Interviewer: The target is an N-acetyltransferase domain-containing protein.

Its sequence is: MVRLERLRPDHADALLAFERENRAYFARTVPDRGDTFFTPDGFAARLRSLLTEQGLGVCHFHVLIDDEDRLIGRVNLMDVEDGSAELGYRVGESAAGKGVATAAVGAMCELAARAYGLSALTAITTLDNLASRTVLERNAFTPTGELTVDSRPGIAYRRAL

The starting nanobody, numbered sequentially along its chain, is: EVQLVESGGGLVQAGGSLRLSCAASGFTIHRHGMGWYRQAPGKQRVVVASISSYGLKLYANSVKGRFTISRDNAKNTVYLQMNSLKPEDTAVYYCARQLRPWSPEAKSWGQGTQVTVSS

Here is the predicted structure of the unmutated complex.
Amino acid sequence: MVRLERLRPDHADALLAFERENRAYFARTVPDRGDTFFTPDGFAARLRSLLTEQGLGVCHFHVLIDDEDRLIGRVNLMDVEDGSAELGYRVGESAAGKGVATAAVGAMCELAARAYGLSALTAITTLDNLASRTVLERNAFTPTGELTVDSRPGIAYRRAL
Amino acid sequence: EVQLVESGGGLVQAGGSLRLSCAASGFTIHRHGMGWYRQAPGKQRVVVASISSYGLKLYANSVKGRFTISRDNAKNTVYLQMNSLKPEDTAVYYCARQLRPWSPEAKSWGQGTQVTVSS
Repeated sequence: MVRLERLRPDHADALLAFERENRAYFARTVPDRGDTFFTPDGFAARLRSLLTEQGLGVCHFHVLIDDEDRLIGRVNLMDVEDGSAELGYRVGESAAGKGVATAAVGAMCELAARAYGLSALTAITTLDNLASRTVLERNAFTPTGELTVDSRPGIAYRRAL
Repeated sequence: EVQLVESGGGLVQAGGSLRLSCAASGFTIHRHGMGWYRQAPGKQRVVVASISSYGLKLYANSVKGRFTISRDNAKNTVYLQMNSLKPEDTAVYYCARQLRPWSPEAKSWGQGTQVTVSS
């Protein structure tokens, strides 16, 4: 069982530890965030920026917590506007392949409709990221077109809420 | 008030390069998806490049490997480097603050800058 918690300042230490622990794992599929992000001061500045943006209502950031109170992922809505937002998520290596990402995205879709009043979500991933595409399709996202993501073939998705 | 001012368009021979710039004011570009759109004569305006608020770069397949979007947060400016230009790239190019990454819709538009590629 997993739950979403809206990003708070007191998540700072656990979130930095999570990002440090999974740095190499995430770099396999997405660009690395750079050394500055992983320093205490760099992370504190980034977290402050995220909390400011969240307070303005342009995004909704969440951490994913397991039933042992461990931070195991992030699930975010970005570019909130006109009843719609882009979904992004990442789940740590220790929780991968256990249905956690599918459940987390499902919970986010429910929260987006009920708590945030959104009518649609979008998402973008690479064509070869079969895990991400499976998670999205299991959560009723449907393809809306192909594009290039950085330098790789990609695909966009949308779900009505 | 949000303003987007494009520059860098012009006439160029096929195979040439141009760099478009979009200076933004009235908002902070790194908090938003930003995009370049183009409208060829008699065609709909279409997105050709996007950069998300978190740095993900997206391109139409027709410009893959030739166009590069980037931004300079300190200058609040978005760029489109266009290489290996073809006559079919001829269009008015618009900078936009996007509603979402890769959206056909935008919240704010620049005035546009003409790019003409001669054969």

All structures and binding outcomes here are predictions from modelled interfaces, not measurements. What does Y54V do?

Designer: Tyr54, in the binder's CDR2, rests against the target's Met78 and Glu86 and hydrogen-bonds to that glutamate. The mutation is computed to be strongly unfavorable, so the starting design stays. The mutant cannot be placed reliably on the target, leaving its contacts unknown. Valine may simply be too short to stand in for the ring and its hydroxyl.

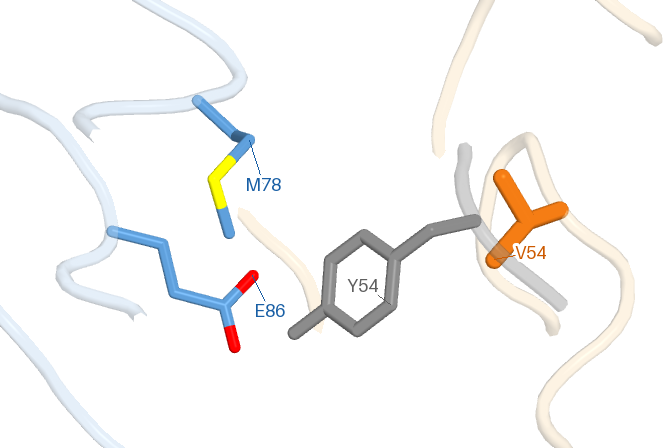
Y54V near target Met78 and Glu86, with the old side chain in gray, the new one in orange and target residues in blue. Each close-up shows one of several predicted models, with close polar atoms joined by dashes; the discussion ignores those that don't recur across predictions.

Interviewer: What about P101A, in CDR3?

Designer: Pro101 lies against the target's Asp79 and Glu86. Alanine is computed to be favorable, making this mutant the best design so far. Ala101 only grazes target Glu86 and Ile124, while binder Arg97 gains a salt bridge to target Glu81. Removing proline's rigid ring may let the loop settle differently.

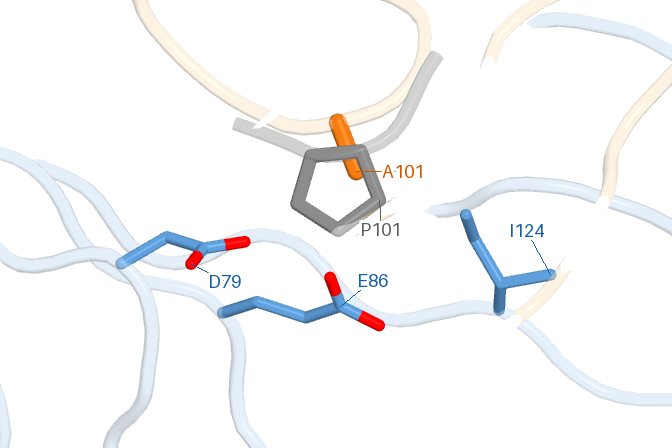
P101A with target Asp79, Glu86 and Ile124.

Interviewer: And if S53R is added to that?

Designer: Ser53, in CDR2, hydrogen-bonds to the target's Asp79. This mutation is also computed to be favorable and is carried forward. Binder Arg53 forms salt bridges with target Glu53, on a helix, and Asp79, in a loop. A long, positive side chain probably suits the space between these acids.

Other contacts shift. The binder's Leu99 now meets target Glu81, and its Arg100 meets target Asp79. Meanwhile its Tyr54 lets go of target Glu86, and its Arg97 loses the bridge to Glu81.

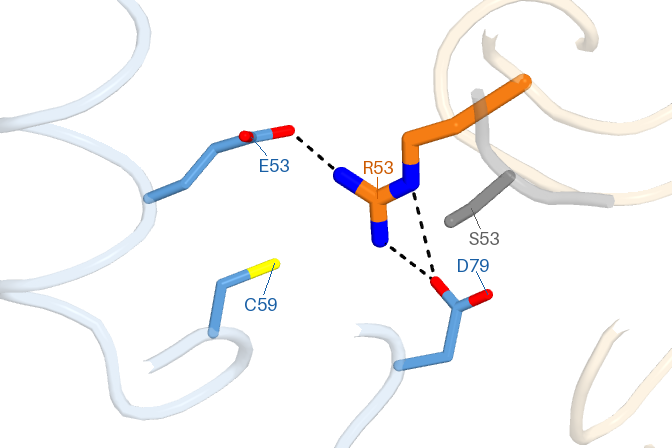
S53R with target Glu53, Cys59 and Asp79.

Interviewer: How does G33P fare?

Designer: Gly33, in CDR1, has no lasting contact with the target. Proline there is computed to be favorable, so the best design so far becomes G33P/S53R/P101A. Pro33 merely brushes target Asp79, which hardly explains the gain. It might help by stiffening a backbone that glycine leaves flexible.

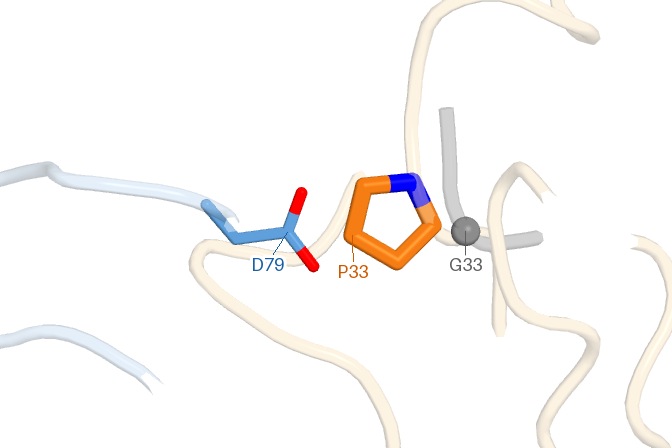
G33P beside target Asp79.

Interviewer: What happens with W102M?

Designer: Trp102, in CDR3, leans on the target's Leu147. The swap is computed to be strongly unfavorable, and tryptophan stays. Methionine still reaches Leu147, but binder Arg100 stops packing against target Asp79. The broad indole may support the loop in a way that a thin, flexible chain cannot.

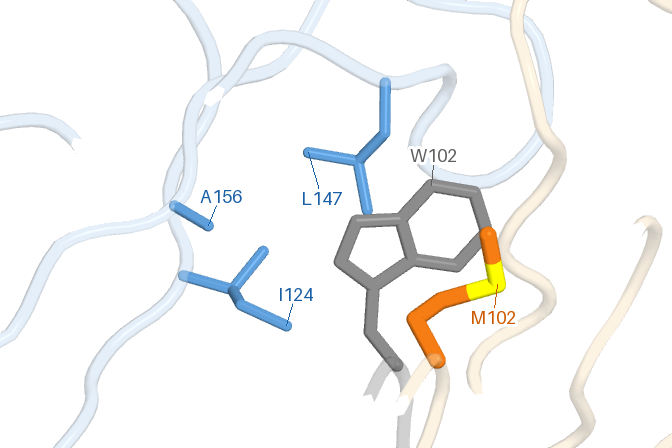
W102M with target Ile124, Leu147 and Ala156.

Interviewer: And R31K, in CDR1?

Designer: Arg31 touches the target's Glu53 in the starting design, but has no stable partner in the best design so far. The mutation is computed to be about neutral and is not kept. Lysine finds no partner either, so exchanging these positive residues seems to matter little.

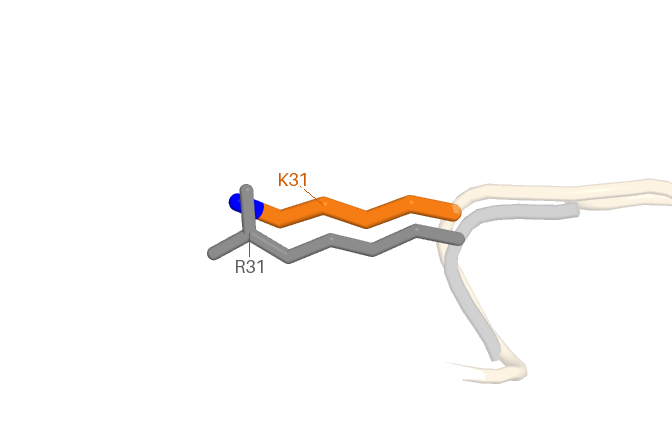
R31K, with no target residue close enough to show.

Interviewer: What does T28P do in the same loop?

Designer: Thr28 makes no persistent contact with the target. Proline is computed to make little difference, so threonine remains. Pro28 does not engage the target either, and the loop apparently tolerates its ring.

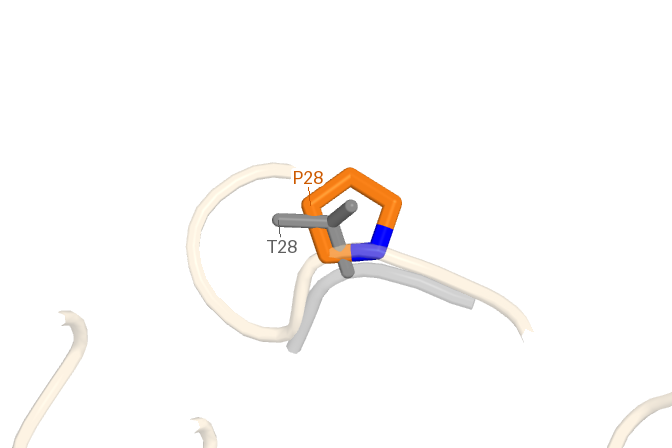
T28P, with no target residue nearby to draw.

Interviewer: How about Q98A?

Designer: Gln98 belongs to CDR3 but has no regular contact with the target. The computed effect is essentially neutral, and the mutation is left out. Alanine also lacks a partner, which suggests this side chain contributes little despite sitting in a contacting loop.

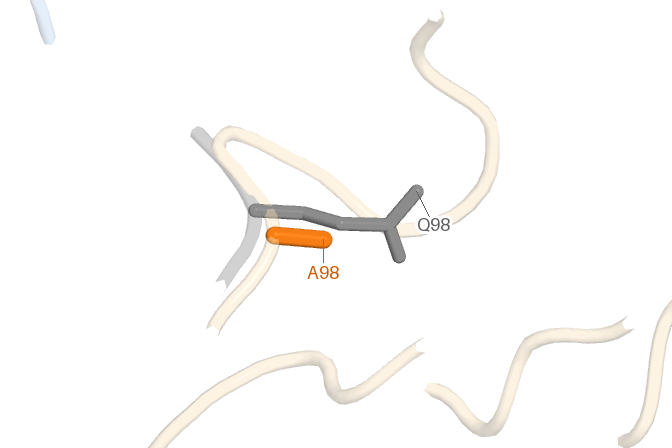
Q98A, with no target residue within drawing range.

Interviewer: What comes of W102Y?

Designer: This replaces the CDR3 tryptophan resting on target Leu147 with a smaller aromatic residue. It is computed to be unfavorable, though less so than methionine, and is dropped. Tyrosine keeps the Leu147 contact, yet binder Arg100 again loses its packing against target Asp79. A flat ring may supply part of tryptophan's support, with the full bulk needed for the rest.

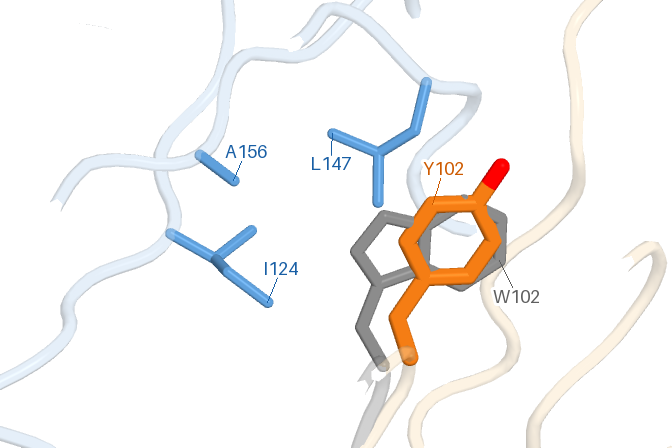
W102Y with target Ile124, Leu147 and Ala156.

Interviewer: And T28S?

Designer: Thr28, in CDR1, still has no settled target contact. Serine is computed to be about neutral, leaving the best design so far unchanged. It gains no contact, and together with the proline result this suggests a tolerant position.

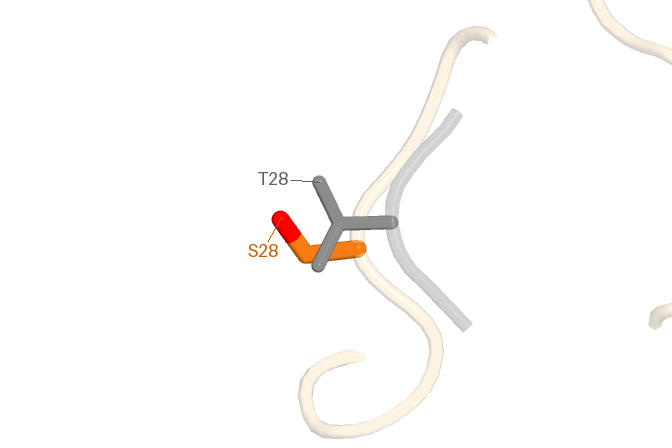
T28S, with no target residue near enough to appear.

Interviewer: What does R100H do in CDR3?

Designer: Arg100 hydrogen-bonds to the backbone of the target's Asp79, Glu81 and Ser84, and lies against Asp79, Ser84 and Ala85. Histidine is computed to be unfavorable, so arginine is retained. His100 preserves that packing, but hydrogen-bonds only to Ser84. Its short ring probably cannot span the backbone oxygens that arginine's guanidinium group reaches.

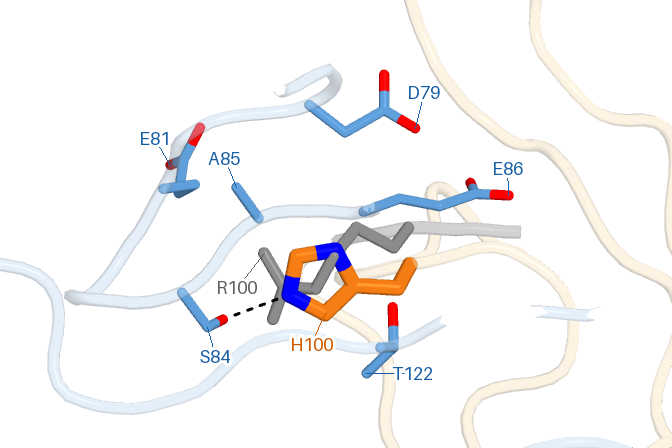
R100H among target Asp79, Glu81, Ser84 and Ala85.

Interviewer: And R100L?

Designer: The same arginine, with its hydrogen bonds to the target's backbone, gives way to a nonpolar residue. Computed to be strongly unfavorable, this mutant is set aside. Leu100 touches target Asp79, Ala85 and Thr122, but its side chain cannot hydrogen-bond. The order of arginine, then histidine, then leucine suggests that this site rewards hydrogen-bond donors more than packing alone.

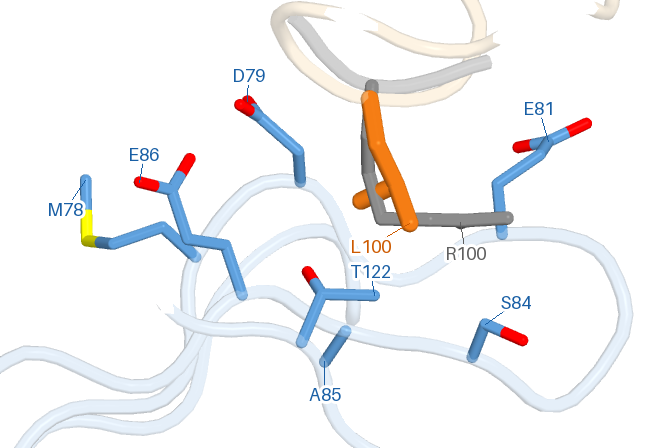
R100L among target Asp79, Glu81, Ser84, Ala85 and Thr122.

Interviewer: How does L58R turn out?

Designer: Leu58, in CDR2, sits against Leu147 and Val149 on a target strand. Arginine is computed to be strongly unfavorable and is not adopted. It forms a salt bridge with target Glu86 and touches Ile124 and Leu147, but leaves Val149. Binder Trp102 gains contact with target Ile124, while binder Arg100 loses its hydrogen bond to the backbone of target Asp79. The new salt bridge probably cannot repay those losses and the cost of putting a charge on a hydrophobic patch.

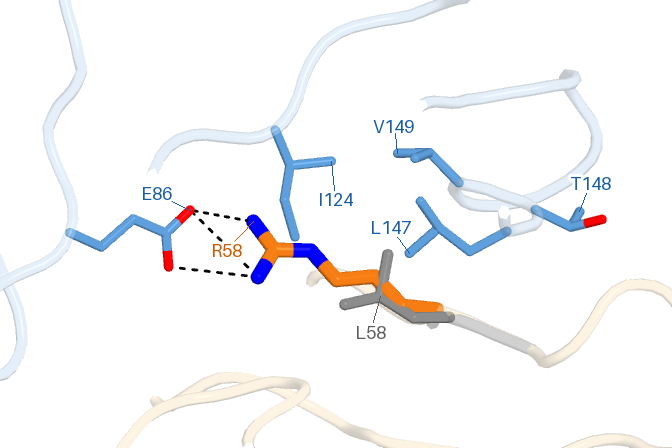
L58R with target Glu86, Ile124, Leu147 and Val149.

Interviewer: What about R53A?

Designer: The binder's Arg53 bridges the target's Glu53 and Asp79. Trimming it to alanine is computed to be strongly unfavorable, so arginine stays. Ala53 scarcely reaches Asp79, and both bridges disappear. Binder Arg31 picks up a salt bridge to target Glu53, but that apparently cannot replace a charge held between the two acids.

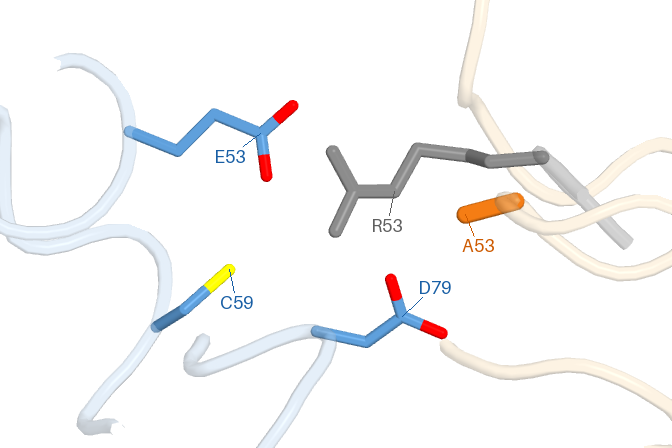
R53A with target Glu53, Cys59 and Asp79.

Interviewer: What happens with L58M?

Designer: Leu58 covers the target's Leu147 and Val149. The mutation is computed to be unfavorable, though milder than arginine, and is not kept. Met58 holds on to Leu147 alone, while binder Leu56 gains contact with target Asp150. Both replacements lose Val149, so leucine's branched shape probably matters as well as its hydrophobicity.

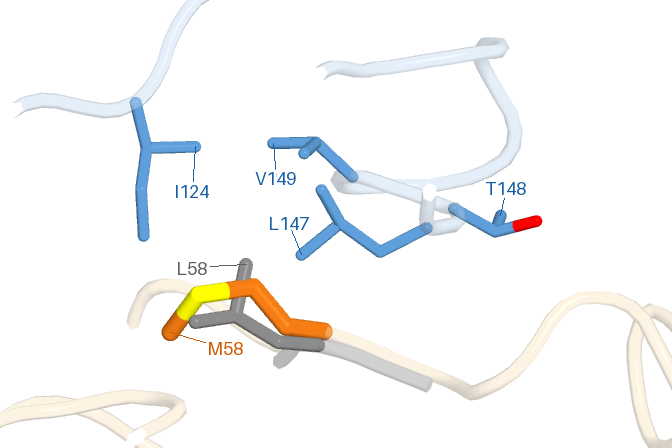
L58M with target Ile124, Leu147, Thr148 and Val149.

Interviewer: And R53K?

Designer: Here the CDR2 arginine paired with target Glu53 and Asp79 becomes another positive residue. Lysine is computed to be unfavorable, less severely than alanine, and is dropped. It makes both salt bridges, so the contacts do not explain the difference. Arginine's broader charged group may meet the acids with better geometry.

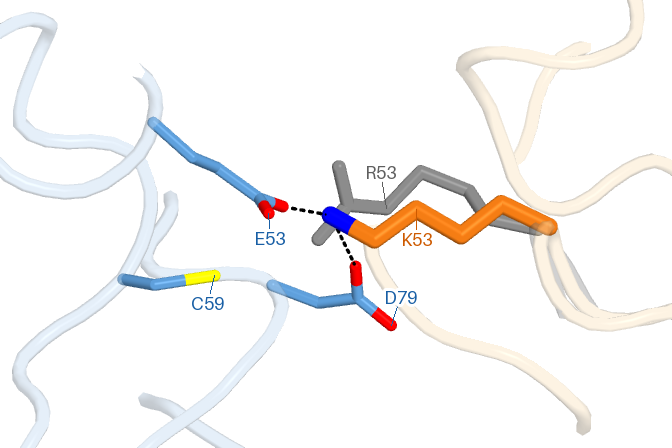
R53K with target Glu53, Cys59 and Asp79.

Interviewer: Which design comes out best overall?

Designer: G33P/S53R/P101A, which is computed to be far more favorable than the starting nanobody and has a confidently predicted interface.

Its sequence is: EVQLVESGGGLVQAGGSLRLSCAASGFTIHRHPMGWYRQAPGKQRVVVASISRYGLKLYANSVKGRFTISRDNAKNTVYLQMNSLKPEDTAVYYCARQLRAWSPEAKSWGQGTQVTVSS

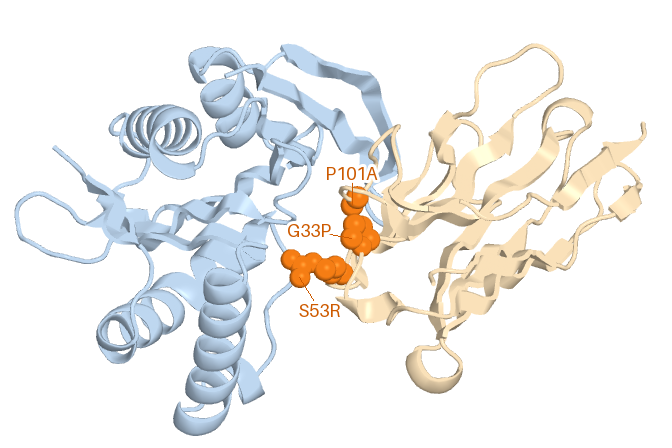
The whole final complex, with the target in pale blue, the binder in pale orange and the G33P/S53R/P101A side chains as orange spheres.

Interviewer: So what does this target want from a binder?

Designer: The predictions favor well-placed positive side chains along its acidic surface. Binder position 53 does best with arginine between target Glu53 and Asp79, and position 100 with arginine donating hydrogen bonds to the backbone of target Asp79, Glu81 and Ser84. On the hydrophobic patch, they favor binder Leu58 against target Leu147 and Val149, and the large ring of binder Trp102 against Leu147. The binder's Pro33 and Ala101 are preferred too, perhaps for their effect on loop shape.

Other modelled contacts are untested by mutation. Binder Lys57 and Tyr59 pair backbone to backbone with target Asp150 and Thr148, respectively. Binder Leu56 and the framework's Asn61 and Lys64 line the same target strand, and binder Leu99 and Lys107 engage target Glu81. Binder Glu105 sits near target Asp82, a possible source of repulsion.

The predictions argue against replacing either key arginine, shrinking Trp102, or putting a charged or unbranched residue in place of Leu58. They also disfavor valine at binder position 54 in the starting design, although Tyr54 is not among the final contacts. The substitutions tried at binder positions 28, 31 and 98 make little computed difference.